Mutations in a minibinder against glutathione S-transferase

The binder covers a largely helical surface near the C-terminus of glutathione S-transferase, where alanine and leucine side chains lie among charged residues. All structures and binding effects here are model predictions, not experimental findings.

Target sequence: MYTLYFAPTANGHKILIMLEALGVPYQIRRINLTKGEQHQPDFARLTPHEKIPLLVDHEQALTLPESAAILQYLAETHSRFLPSAGPERYAVLHWLAWQISSLGPMAGQNYHFIHQNGEDHQYARSRYQAQTEHLFNTVEKALAGREFICPAYSIADMAIYPWLRIHAQLNVDIRGLPHVADYLQRIAAREEVLAAYAKGAALDPLPPGRSQAGVAAS

Starting binder, 66 residues: FDFDDDDDDFDDLFQFFLSMLELSGNSRNSPAGRALERLYELLKKAGVDSSQARRVLSDYYREFFS

Computed backbone of the complex, before any changes:
Amino acid sequence: MYTLYFAPTANGHKILIMLEALGVPYQIRRINLTKGEQHQPDFARLTPHEKIPLLVDHEQALTLPESAAILQYLAETHSRFLPSAGPERYAVLHWLAWQISSLGPMAGQNYHFIHQNGEDHQYARSRYQAQTEHLFNTVEKALAGREFICPAYSIADMAIYPWLRIHAQLNVDIRGLPHVADYLQRIAAREEVLAAYAKGAALDPLPPGRSQAGVAAS
Amino acid sequence: FDFDDDDDDFDDLFQFFLSMLELSGNSRNSPAGRALERLYELLKKAGVDSSQARRVLSDYYREFFS
Repeated sequence: MYTLYFAPTANGHKILIMLEALGVPYQIRRINLTKGEQHQPDFARLTPHEKIPLLVDHEQALTLPESAAILQYLAETHSRFLPSAGPERYAVLHWLAWQISSLGPMAGQNYHFIHQNGEDHQYARSRYQAQTEHLFNTVEKALAGREFICPAYSIADMAIYPWLRIHAQLNVDIRGLPHVADYLQRIAAREEVLAAYAKGAALDPLPPGRSQAGVAAS
Repeated sequence: FDFDDDDDDFDDLFQFFLSMLELSGNSRNSPAGRALERLYELLKKAGVDSSQARRVLSDYYREFFS
């Protein structure tokens, strides 16, 4: 039995996709980031990072932060979506590490500066835009001749897809990235992905607002 | 049928996006059409309101037709 502390961000959806793909029992505890609930004592006692997602495995008495660690833990625990050995395992782990070290951080900063008011942010906007476009092009090249990031659908796809999905909010034109465009359509049609985003929407009471849909939301 | 009823607005959203998909040359029975219908069913099961559904369906539409 798992409890997922969740907000409808790109990083949150990685884990919701994984749990749906595994078909295992889980409960969701929504954390309202706009209200600062991640800083409240009941949550802050669970993790030094005060961030979502956070997974609790009640059977193992494990409380685990960091989306990549959670994905790998679930994949190993259930023997799915990560090869157990050999070069194909490290291809998946390489892309997982790349997503959390490169794609996520650079795209997250790009999103932040796109939505900043003020002329004095021009350098940051240009820098992070160029970095984000480079990272999308890296995925474009990797997908040439492939259905998924690695030969089989894996936790690498679960980590990368939610960040590519928000390409419009990142000001990235994927019309010049046909492999990314095809990949997005292919992953978006998967049952576990449809279910994850439907559940995420149900847990996201939309104000007619702006910043709740902020960094890596959708 | 109440035009302002959330269930009626929700069904109208589905028909709108299905119509847009068909205008783009995709049938209801295509992979895109089946995924759209499945998403509609899952959104209803999850209990989202029409404004949340509009956002999810709009995001989905962009992924298939952007």

The binder meets the target mainly through its second and third helices. Each variant is compared with the parent, the best design at that point. Mutations always refer to the binder.

If we introduce D59E in helix 3, the model predicts tighter binding. Neither side chain holds a consistent contact with the target here, so contacts do not explain the gain, although glutamate generally suits a helix better than aspartate. This variant becomes the parent.

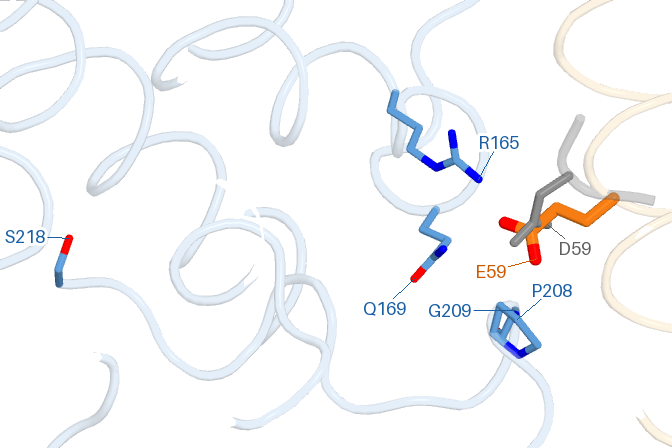
D59E near target Arg165 and Gln169, with the old side chain in gray, the new one in orange and target residues in blue. Dashes in these pictures mark polar contacts in a single prediction; the description keeps to bonds found in a majority of the models.

Predicted affinity for the L43I variant goes down. Leu43, in helix 2, rests against target Ala198, whereas the variant cannot be placed reliably. Isoleucine branches next to the backbone, which may fit this helical position poorly. Leu43 stays.

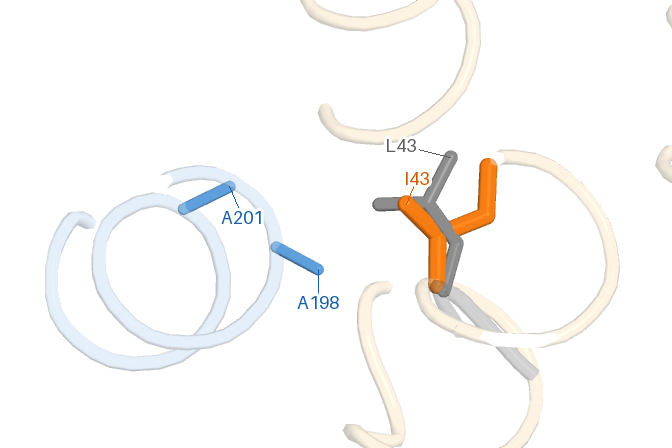
L43I with target Ala198 and Ala201.

Incorporating R55Y/V56I/F64E is expected to reduce affinity sharply, and the binding mode becomes uncertain. In this parent's helix 3, Arg55 has no stable partner, Val56 grazes target Ala201, and Phe64 shares a backbone hydrogen bond with target Gln185. The loss cannot be assigned to one mutation, and none is kept.

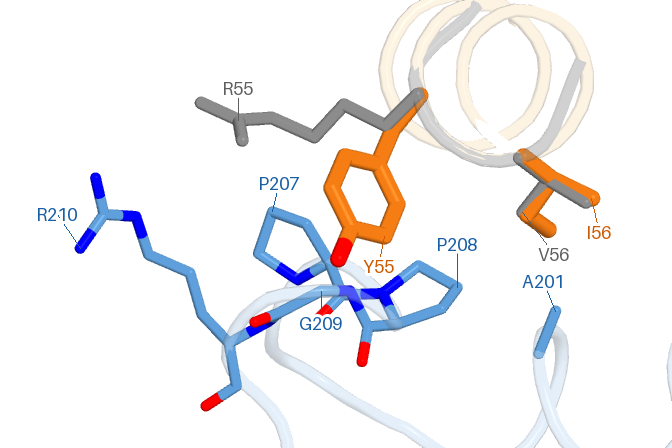
R55Y and V56I overlaid on the parent's pose, near target Ala201 and Pro207 to Arg210.

If we introduce A46M in helix 2, we see much looser predicted binding. Ala46 just reaches target Ala198 and Ala202, and methionine leaves the model without a dependable arrangement. The gap may be too narrow for a long side chain. Ala46 stays.

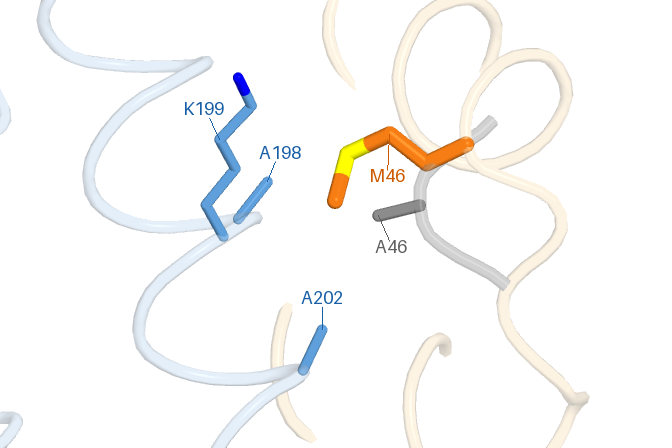
A46M with target Ala198, Lys199 and Ala202.

Predicted affinity for the L39I/A46V/E63A variant falls steeply, with no trustworthy placement. The mutations reshape Leu39, which lies against target Leu194, enlarge Ala46, and shorten Glu63, which has no lasting contact in this parent. Crowding at position 46 is plausible but not isolated. The parent is unchanged.

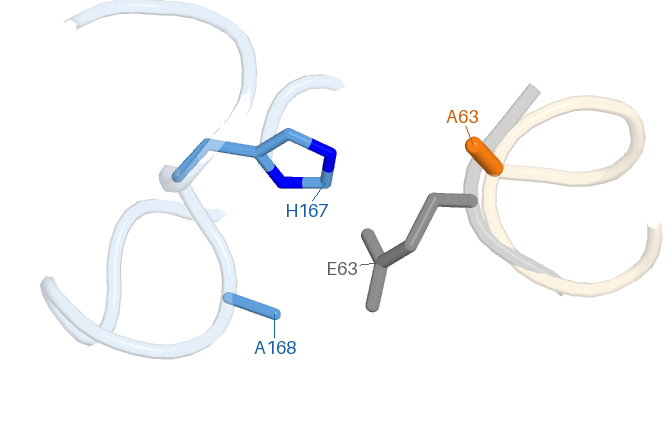
E63A overlaid on the parent's pose, near target His167 and Ala168.

Incorporating R38K in helix 2 reduces predicted affinity. Arg38 lies against target Glu191 and Leu194 and forms a salt bridge with Glu191, while lysine keeps only the Leu194 contact. Positive charge alone seems insufficient, perhaps because the bridge needs arginine's reach and broad guanidinium group. Arg38 stays.

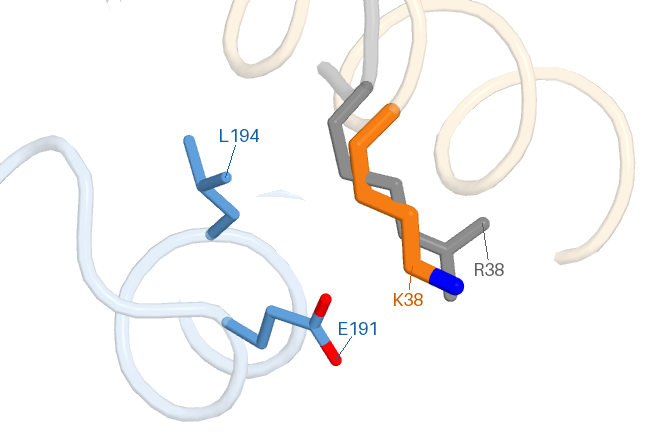
R38K with target Glu191 and Leu194.

If we introduce E63I in helix 3, the modelled binding tightens. Where glutamate has no regular partner, isoleucine nestles against target Leu184, Gln185 and Ala188, with a backbone hydrogen bond to Gln185. Neighboring Phe64 also settles against Gln185. A nonpolar side chain probably suits this largely hydrophobic patch better than a carboxylate. E63I joins D59E in the parent.

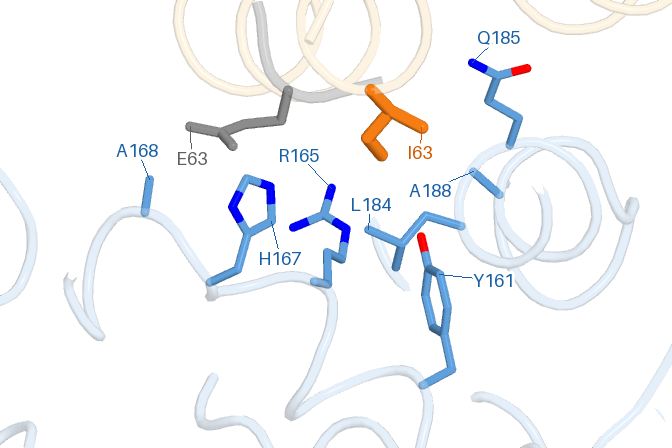
E63I with target Tyr161, Arg165, Leu184, Gln185 and Ala188.

Predicted affinity for the Y60F variant drops sharply. Tyr60, in helix 3, covers target Ala188 and Leu194, and removing its hydroxyl leaves the binder's position unresolved. The contacts do not explain this, since the hydroxyl has no identified hydrogen bond to the target. Tyr60 stays.

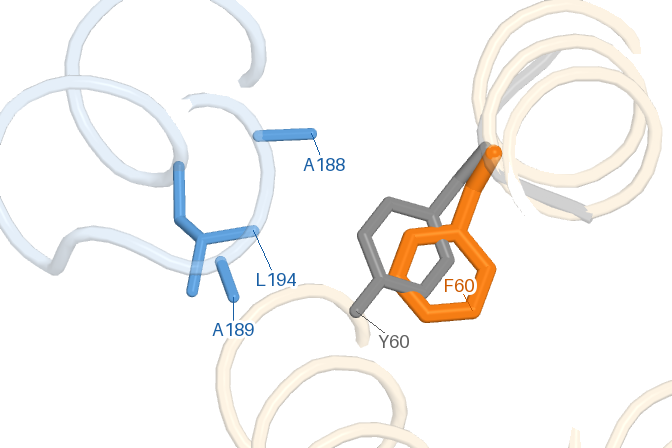
Y60F overlaid on the parent's pose, with target Ala188, Ala189 and Leu194.

Incorporating E59Y is predicted to reduce affinity. In the current parent, Glu59 forms a salt bridge with target Arg165. Tyrosine instead leans on Arg165 and hydrogen bonds to its backbone. Binder Gln52 gains contact with target Ala201, but binder Arg55 loses the salt bridge this parent makes with target Asp204. The ring may shift helix 3 unfavorably, and Glu59 stays.

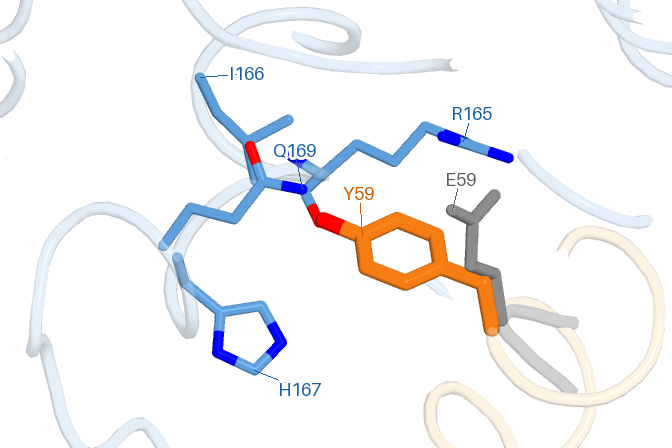
E59Y with target Arg165, Ile166, His167 and Gln169.

If we introduce S66E at the binder's C-terminus, predicted binding holds about steady. Serine brushes target His167, Ile174 and Arg175, while glutamate makes no persistent contact and binder Ser51 gains one with target Pro208. This terminal position appears to contribute little, and the mutation is not adopted.

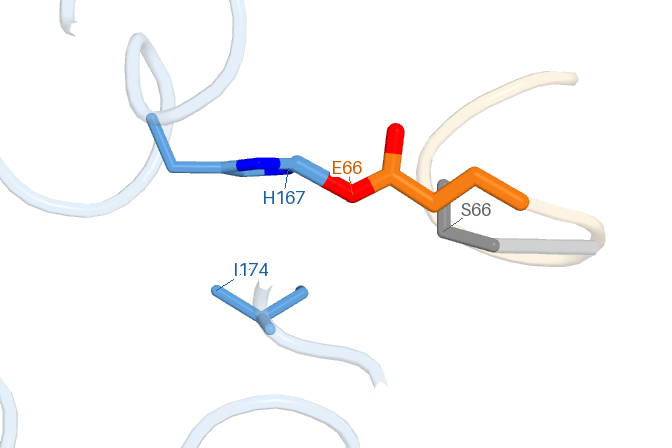
S66E with target His167 and Ile174.

Predicted affinity for the A46R/V56L/Y60L variant goes far down, and its orientation is uncertain. Two residues lightly touching target alanines grow larger, and the ring over target Ala188 and Leu194 is removed. Positions 46 and 60 are each sensitive alone, so either could contribute, while the effect of V56L is unknown. None is kept.

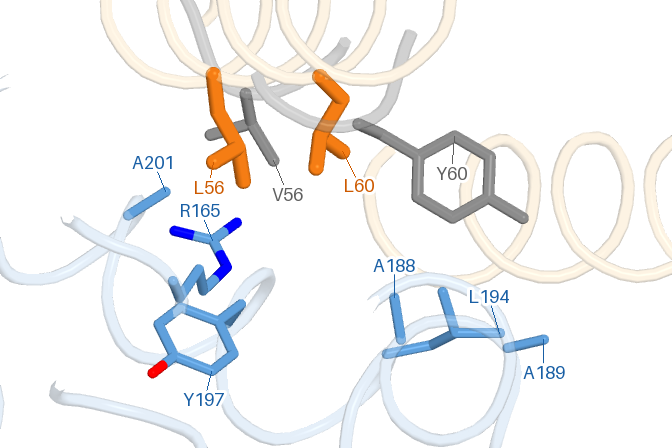
Y60L and V56L overlaid on the parent's pose, with target Ala188, Leu194, Tyr197 and Ala201.

Incorporating R38E/R55Y/Y60F greatly reduces predicted affinity and yields no reliable complex. The arginines bridging to target Glu191 and Asp204 are both replaced, and Glu38 would face a like charge. Because Y60F alone causes a large loss, the cost of these other mutations cannot be judged. The parent stands.

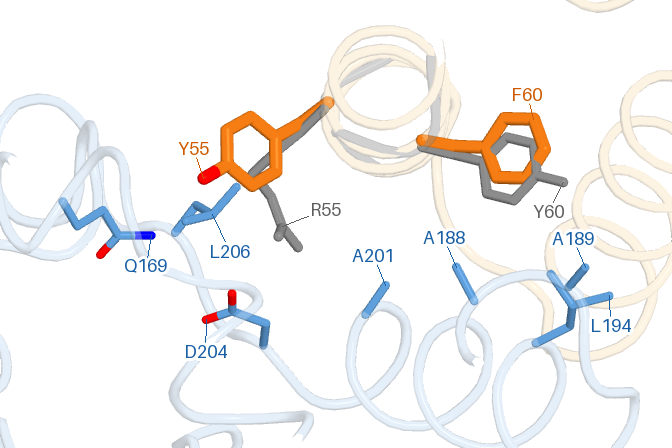
R55Y and Y60F overlaid on the parent's pose, with target Ala188, Leu194 and Asp204.

If we introduce E59Q, computed binding stays about the same. The salt bridge to target Arg165 becomes a hydrogen bond, suggesting that a polar group of this length is enough, even without charge. With no clear gain, Glu59 stays.

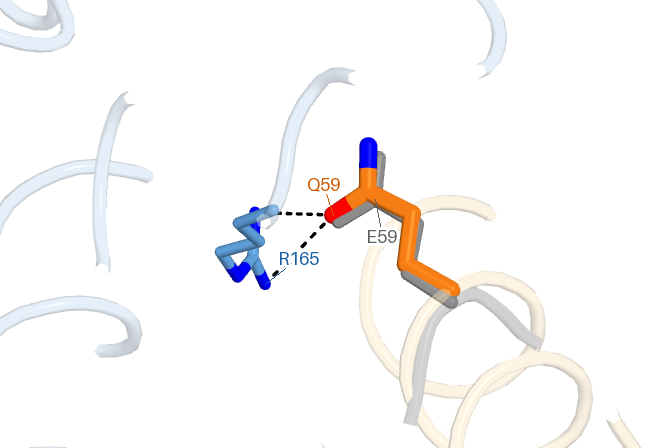
E59Q with target Arg165.

Predicted affinity for the Q52K/E59M/Y60A variant falls markedly, and the model cannot settle on a placement. The mutations replace three helix 3 contacts: Gln52's hydrogen bond to the backbone of target Asp204, Glu59's bridge to target Arg165, and Tyr60's cover of target Ala188 and Leu194. Their effects are inseparable, and none is kept.

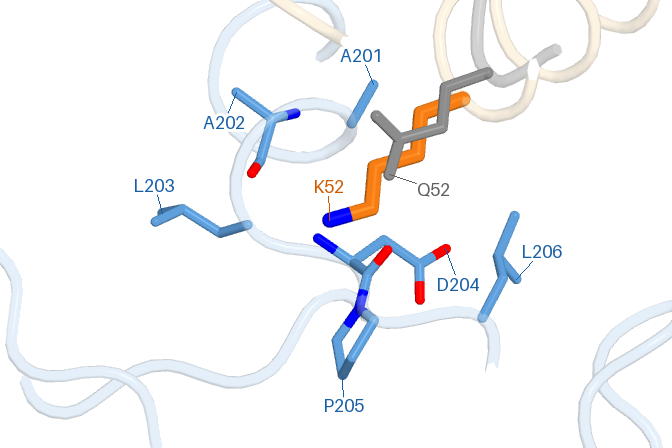
Q52K overlaid on the parent's pose, with target Ala201 to Leu206.

Incorporating L42H/L43A/F64M boosts predicted affinity. In helix 2, His42 retains leucine's contacts with target Leu194 and Ala195, and also touches and hydrogen bonds to target Glu191. Ala43 only skims target Ala198. Met64 lies against target Gln185, as phenylalanine does, and adds a backbone hydrogen bond. Binder Ala46 now meets target Lys199, and binder Gln52 meets target Ala201 and Ala202. Helix 2 may sit closer, but no single mutation can be credited. All three enter the parent.

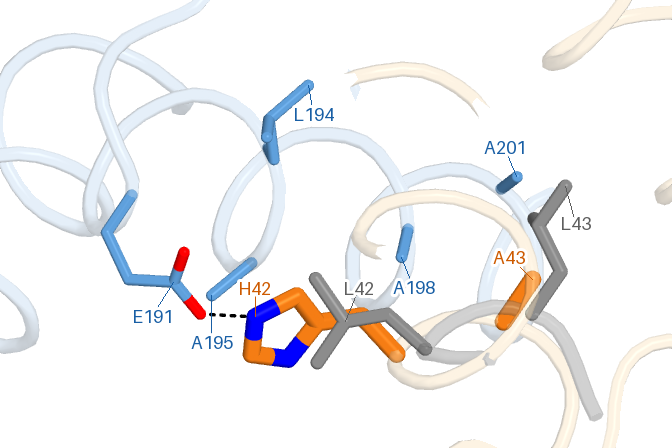
L42H and L43A with target Glu191, Leu194, Ala195 and Ala198.

If we introduce I63L, the model predicts far looser binding. Isoleucine touches target Arg165, Leu184, Gln185 and Ala188, but leucine reaches only Arg165. Binder Val56 also loses target Tyr197, although binder Arg55 gains target Pro208. Since the two side chains are isomers, shape appears to matter here as well as hydrophobicity. Ile63 stays.

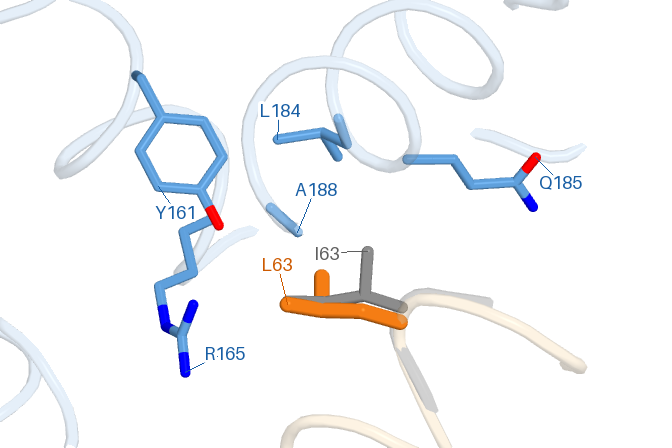
I63L with target Tyr161, Arg165, Leu184, Gln185 and Ala188.

The best design overall carries L42H/L43A/D59E/E63I/F64M. Its interface is modelled with confidence, and its predicted binding is far better than that of the starting binder.

Final sequence: FDFDDDDDDFDDLFQFFLSMLELSGNSRNSPAGRALERLYEHAKKAGVDSSQARRVLSEYYRIMFS

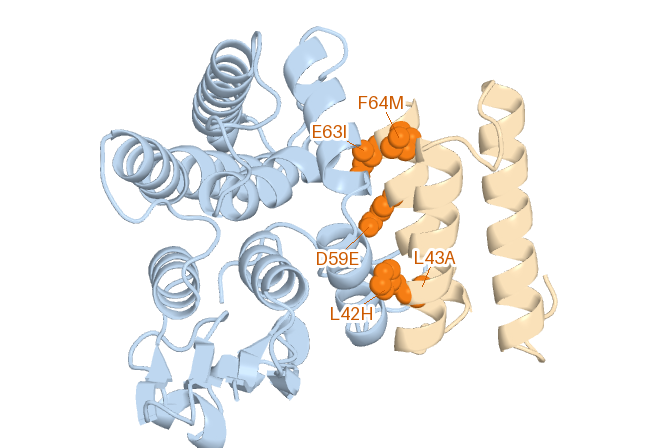
The final complex, with the target in pale blue, the binder in pale orange and side chains that differ from the start as orange spheres.

The predictions favor a closely fitted, mostly nonpolar center: isoleucine at binder position 63 against target Leu184, Gln185 and Ala188, tyrosine at 60 over target Ala188 and Leu194, and a small residue at 46. Binder Leu39 and Val56 add contacts with target Leu194 and Tyr197, respectively, though neither is tested alone.

Around this center, they favor arginine at 38 for target Glu191, and glutamate or glutamine at 59 for target Arg165. His42, Ala43 and Met64 are supported as a set. Binder Gln52 and Arg55 hold the region around target Asp204 in the model, but their individual importance is untested.

The predictions disfavor methionine at 46 and tyrosine at 59, and they warn against assuming that similar side chains are interchangeable here: R38K, L43I, Y60F and I63L all lower computed affinity.